The target is a Streptomyces protein containing a GreA/GreB transcription elongation factor N-terminal domain, and the sequence used here may be just one domain of it. The binding site is almost entirely helical, with hydrophobic side chains bordered by acidic and basic ones.

Target sequence: MSEGLVLKVQQLEQIWADVESKLDQRRRDEVGDYIAKAKQALKDGNEPAGYSAADRGLTVLKTARV

Starting design, a 92-residue minibinder: NEDEGLSPEERALKSILAKRFILLDVITFYQRVTQLVRRSGGDPRLRELARRIRAIIGRIMAIINNVDVPNAEAEAYKAEAEALAAEAEALA

All structures and binding outcomes here are computed predictions, not experimental measurements. Each round makes one edit to the binder and compares it with the parent, meaning the best design so far.

## Round 1: position 17

Changing leucine 17 to phenylalanine, in the binder's first helix, reduces predicted binding. The ring keeps leucine's contacts with target Ile15 and Val19 and also reaches target Asp18, but binder Leu13 loses its own contact with that aspartate. The extra bulk may disturb the local fit, and leucine stays.

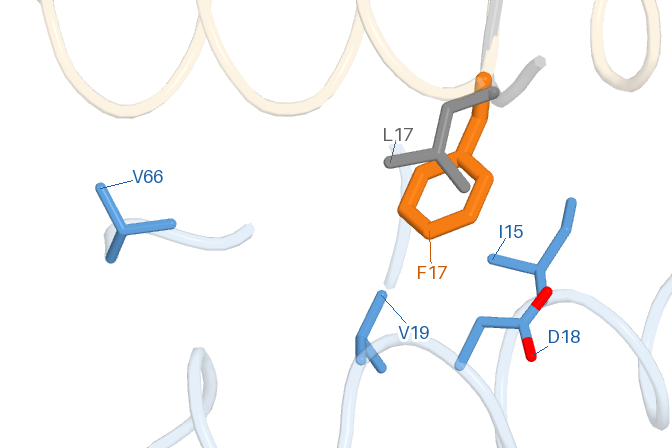
Leucine 17 to phenylalanine, with the old side chain in gray, the new one in orange, and target Ile15, Asp18, Val19 and Val66 in blue. The close-ups each come from a single predicted structure, whose polar contacts are dashed; some don't hold up in repeat predictions, and the text doesn't count them.

## Round 2: position 21

With phenylalanine 21 to arginine, one turn along, predicted affinity decreases sharply. The parent's ring lies against target Ile15, Leu58, Leu61 and Lys62, a largely hydrophobic patch where a charge is probably costly. The variant cannot be placed reliably on the target, so its contacts are unknown.

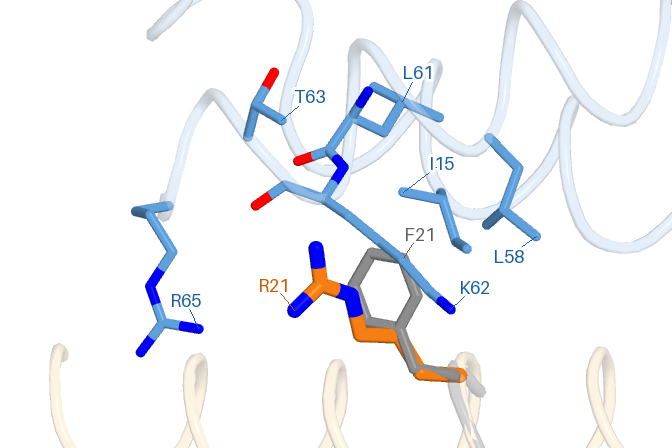
Phenylalanine 21 to arginine, overlaid on the parent's pose, near target Ile15, Leu58, Leu61 and Lys62.

## Round 3: position 31

Editing glutamine 31 to glycine, farther down the first helix, leaves predicted binding about the same. Glutamine hydrogen bonds to target Lys8 and rests against target Tyr51, whereas glycine only grazes the tyrosine. Those glutamine contacts appear to add little, and the parent stands.

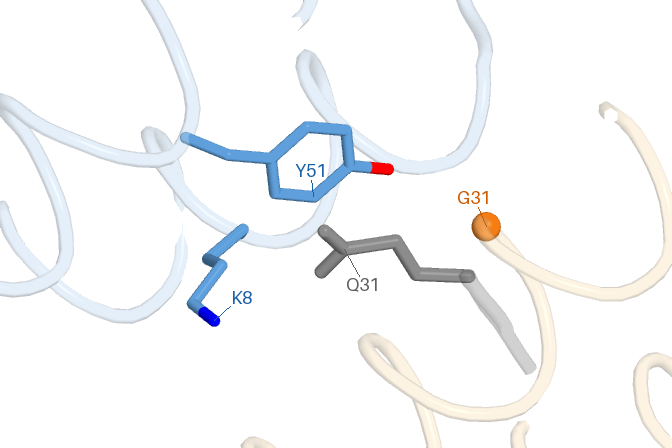
Glutamine 31 to glycine, beside target Lys8 and Tyr51.

## Round 4: position 20

The first-helix edit arginine 20 to tyrosine is expected to give a much weaker binder. Tyrosine still touches target Gln14 and Ile15, but loses arginine's hydrogen bond to target Gln11 and salt bridge to target Asp18. Those polar interactions likely matter more than the contacts gained elsewhere, so arginine stays.

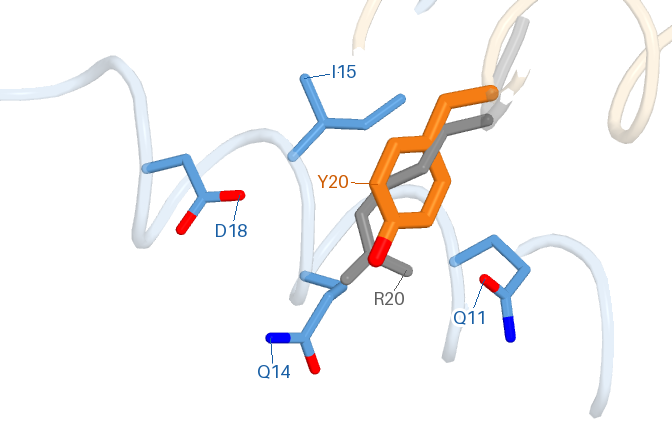
Arginine 20 to tyrosine, with target Gln11, Gln14, Ile15 and Asp18.

## Round 5: position 24

Predicted binding is improved by changing leucine 24 to glutamate, in the middle of the first helix. Glutamate preserves the packing against target Lys8, Gln11 and Leu58, and adds a salt bridge and a backbone hydrogen bond with Lys8, plus a hydrogen bond to the backbone of target Leu12. These additions may outweigh binder Gln31 losing its bond to Lys8. This variant becomes the parent.

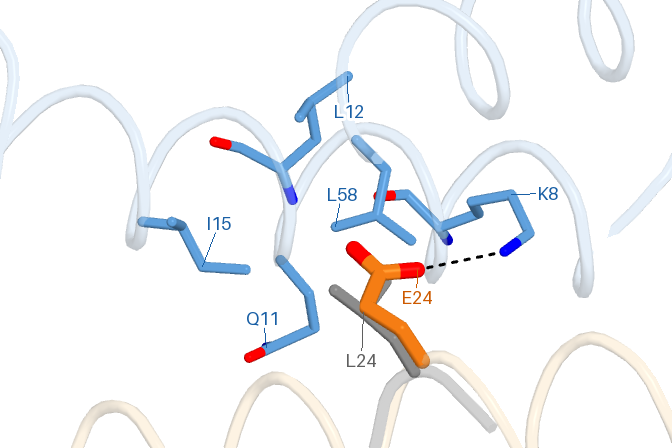
Leucine 24 to glutamate, among target Lys8, Gln11, Leu12 and Leu58.

## Round 6: position 21

Changing phenylalanine 21 to isoleucine greatly reduces predicted binding. In this parent the ring spans target Ile15, Leu58, Leu61, Lys62 and Arg65, while isoleucine reaches only Lys62. Hydrophobicity alone seems insufficient without the ring's reach and flat face, and the edit is dropped.

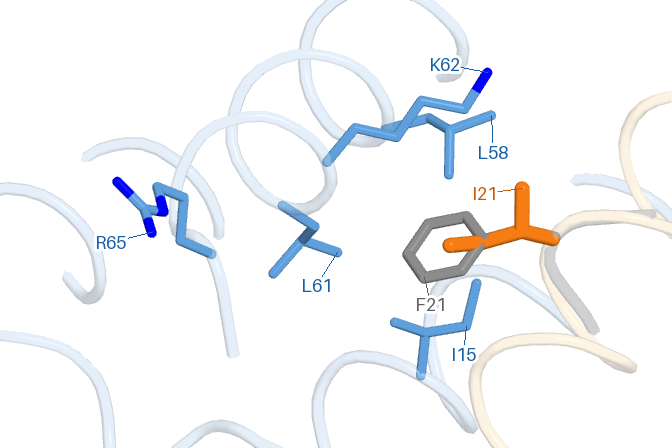
Phenylalanine 21 to isoleucine, with target Ile15, Leu58, Leu61, Lys62 and Arg65.

## Round 7: position 16

Predicted affinity increases with isoleucine 16 to arginine, early in the first helix. Isoleucine has no persistent contact with the target, whereas the longer, positive arginine forms a salt bridge with target Asp18, the likely source of the gain. Binder Leu17 also picks up target Arg65. The edit is carried forward.

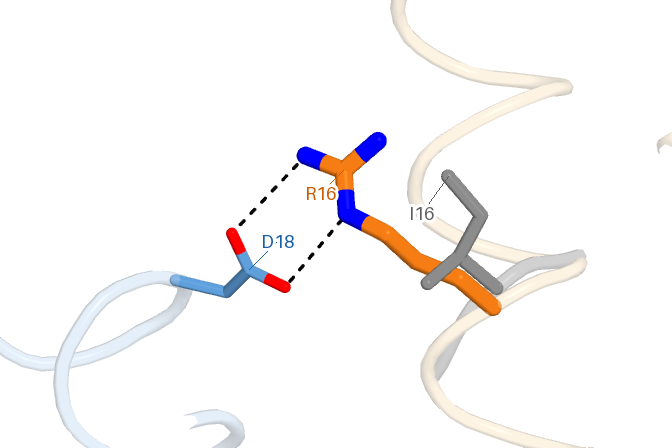
Isoleucine 16 to arginine, beside target Asp18.

## Round 8: position 28

After threonine 28 to asparagine, also in the first helix, predicted binding is essentially unchanged. Both residues hydrogen bond to target Lys8. Asparagine adds a bond to target Asp55, while binder Leu17 loses target Arg65. An extra hydrogen bond need not bring a net benefit, and threonine stays.

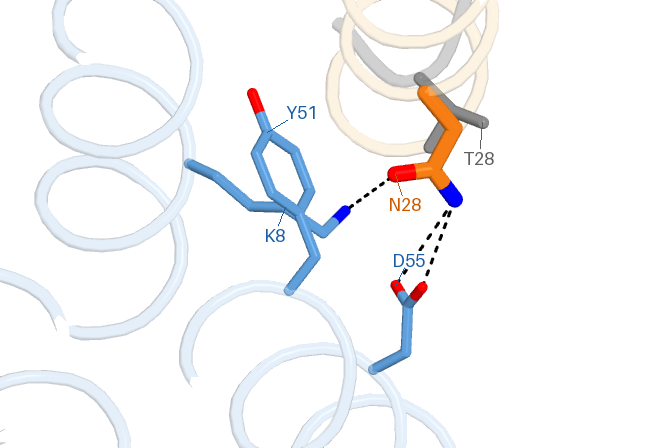
Threonine 28 to asparagine, with target Lys8, Tyr51 and Asp55.

## Round 9: position 31

Changing glutamine 31 to aspartate leaves predicted affinity roughly level. Aspartate keeps the contact with target Tyr51, hydrogen bonds to it and touches target Gly4, while binder Leu17 loses target Arg65. The cost of stripping water from a carboxylate may cancel the gains. The parent is kept.

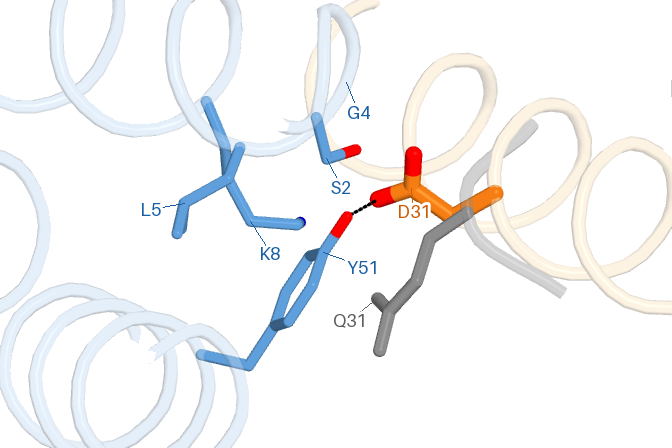
Glutamine 31 to aspartate, near target Gly4, Leu5, Lys8 and Tyr51.

## Round 10: position 27

A weaker binder is expected from isoleucine 27 to methionine, in the first helix. Methionine keeps target Leu7 and Lys8 but trades Gly4 for Gln11, and binder Glu24 stops packing against target Lys8 and Gln11. The longer, flexible chain may intrude on its neighbor, so isoleucine remains.

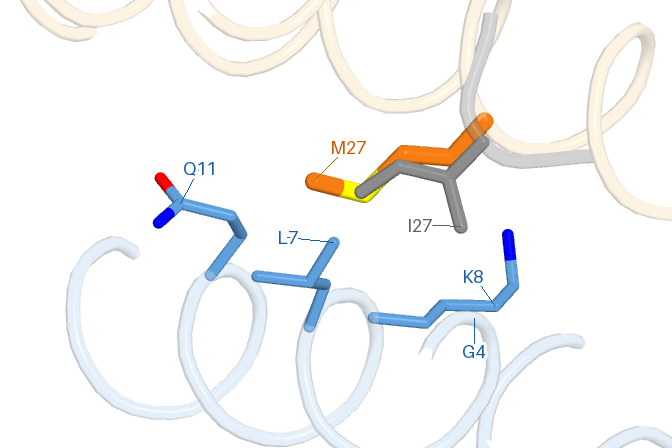
Isoleucine 27 to methionine, with target Gly4, Leu7, Lys8 and Gln11.

## Round 11: position 16

Editing arginine 16 to asparagine decreases predicted affinity. The salt bridge to target Asp18 disappears, and the short, neutral amide finds no lasting partner. This supports the idea that charge and reach matter here, and arginine is retained.

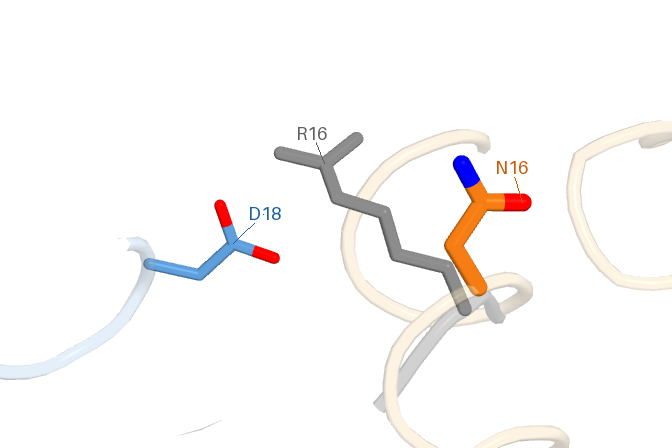
Arginine 16 to asparagine, beside target Asp18.

## Round 12: position 31

With glutamine 31 to serine, predicted binding is improved. The parent's glutamine simply rests against target Tyr51, while serine also hydrogen bonds to it, and binder Tyr30 gains packing against target Glu3. Aspartate bonds to the same tyrosine without benefit, so serine's small size or neutrality may contribute. Serine joins the parent.

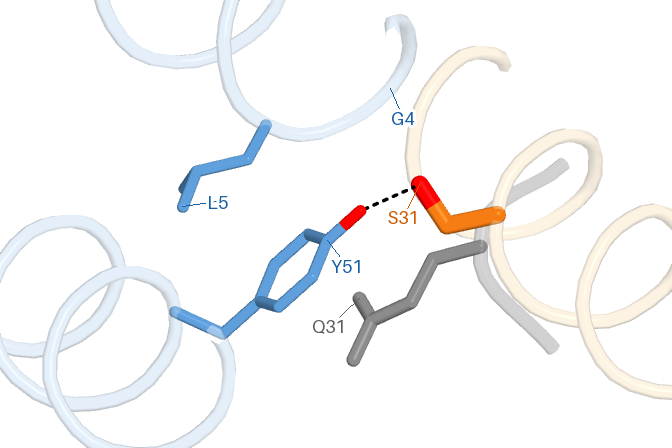
Glutamine 31 to serine, with target Gly4, Leu5 and Tyr51.

## Round 13: position 24

Reversing a charge with glutamate 24 to arginine leaves predicted binding about unchanged. Arginine still lies against target Lys8 and Leu58, but gives up glutamate's salt bridge and hydrogen bonds and sits near the like charge of target Lys62. Binder Arg20 gains a hydrogen bond to target Gln14. The contacts do not readily explain the tie, which cautions against crediting round 5 to the salt bridge alone. Glutamate stays.

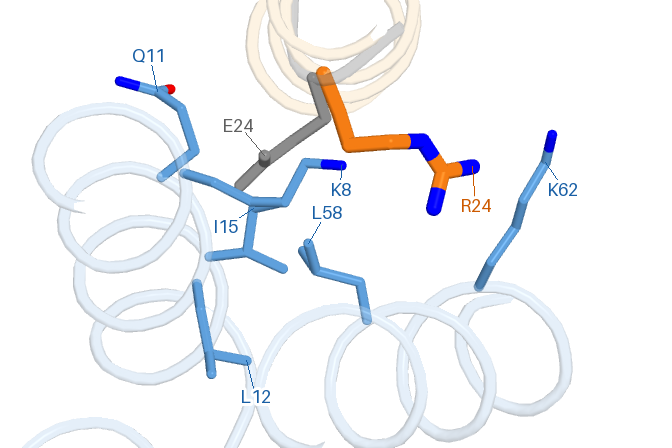
Glutamate 24 to arginine, among target Lys8, Gln11, Leu58 and Lys62.

## Round 14: position 16

Predicted binding is reduced by arginine 16 to leucine. Leucine merely brushes target Asp18 and cannot pair with its charge, and binder Leu17 loses target Ile15. Binder Arg20 gains a salt bridge to that aspartate and binder Leu13 reaches target Lys22, but apparently these do not compensate. The edit is discarded.

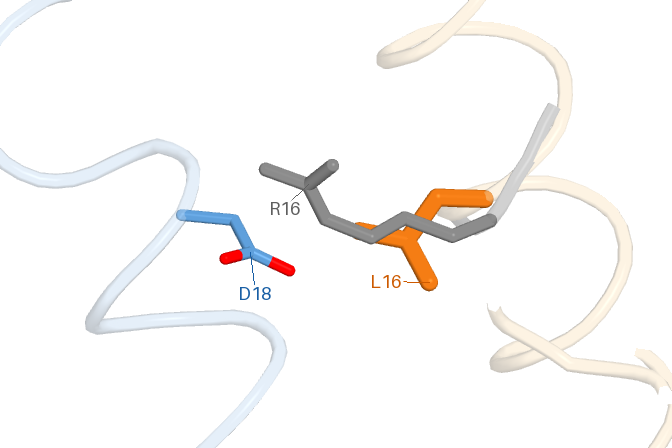
Arginine 16 to leucine, beside target Asp18.

## Round 15: position 31

Changing serine 31 to glycine makes little difference to predicted affinity. The hydrogen bond to target Tyr51 goes and only a faint contact remains, so that bond seems dispensable. Glycine also ties with glutamine in an earlier parent, and the contacts do not explain the whole pattern. Serine is kept.

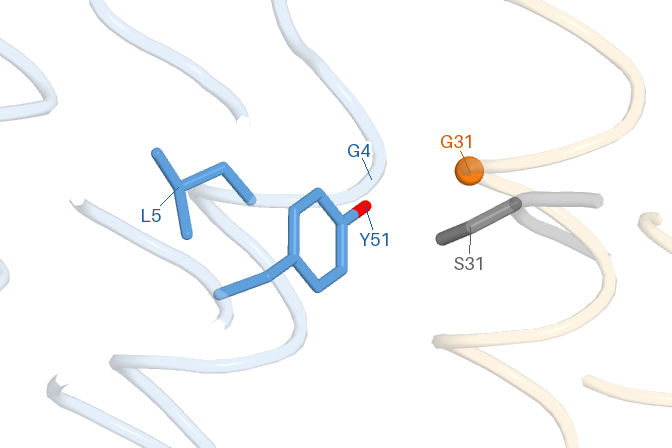
Serine 31 to glycine, with target Gly4, Leu5 and Tyr51.

## Round 16: position 57

In the binder's second helix, isoleucine 57 to tryptophan sharply decreases predicted affinity. Isoleucine only skims target Leu7, whereas tryptophan presses against target Glu3, Gly4 and Leu7. Binder Tyr30 loses its packing against target Glu3 and Gly4, and binder Ser31 loses its hydrogen bond to target Tyr51. The large ring probably crowds this end of the interface, and isoleucine stays.

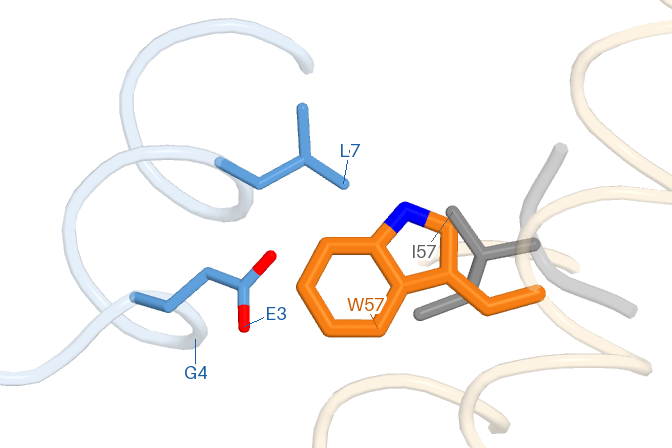
Isoleucine 57 to tryptophan, with target Glu3, Gly4 and Leu7.

## What the predictions favor

The best design is the round 12 variant, which combines leucine 24 to glutamate, isoleucine 16 to arginine and glutamine 31 to serine. It is expected to be a much stronger binder than the start, and its interface is modelled with confidence.

Final sequence: NEDEGLSPEERALKSRLAKRFILEDVITFYSRVTQLVRRSGGDPRLRELARRIRAIIGRIMAIINNVDVPNAEAEAYKAEAEALAAEAEALA

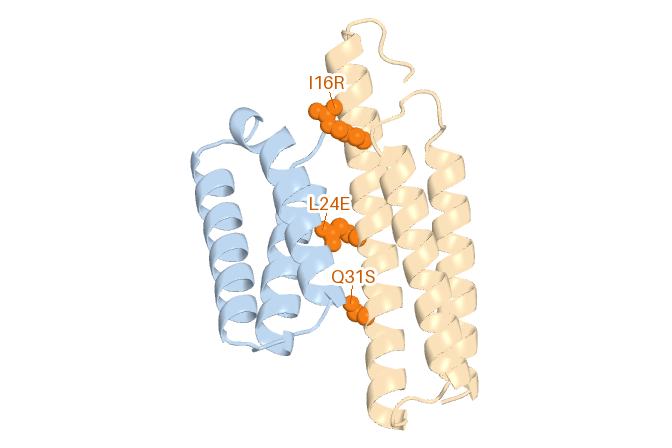
The final complex, with the target in pale blue, the binder in pale orange and the side chains that differ from the start as orange spheres.

The predictions favor an interface carried mainly by the binder's first helix. Position 21 prefers phenylalanine's aromatic ring against target Ile15, Leu58 and Leu61. Positions 16 and 20 prefer arginine, the former pairing with target Asp18 and the latter hydrogen bonding to target Gln11. Compact aliphatic side chains suit positions 17 and 27, with leucine against target Ile15 and Val19 and isoleucine against target Gly4, Leu7 and Lys8.

Other binder positions are more tolerant. Position 24 seems to favor a long polar side chain that still packs against target Lys8 and Leu58, with either charge accepted. Threonine and asparagine both serve at 28, and serine is favored at 31, with glycine about level.

The predictions argue against arginine or isoleucine at 21, shorter neutral residues at 16, tyrosine at 20, and larger or longer side chains at 17, 27 and especially 57, where the new contacts come with losses at neighboring residues.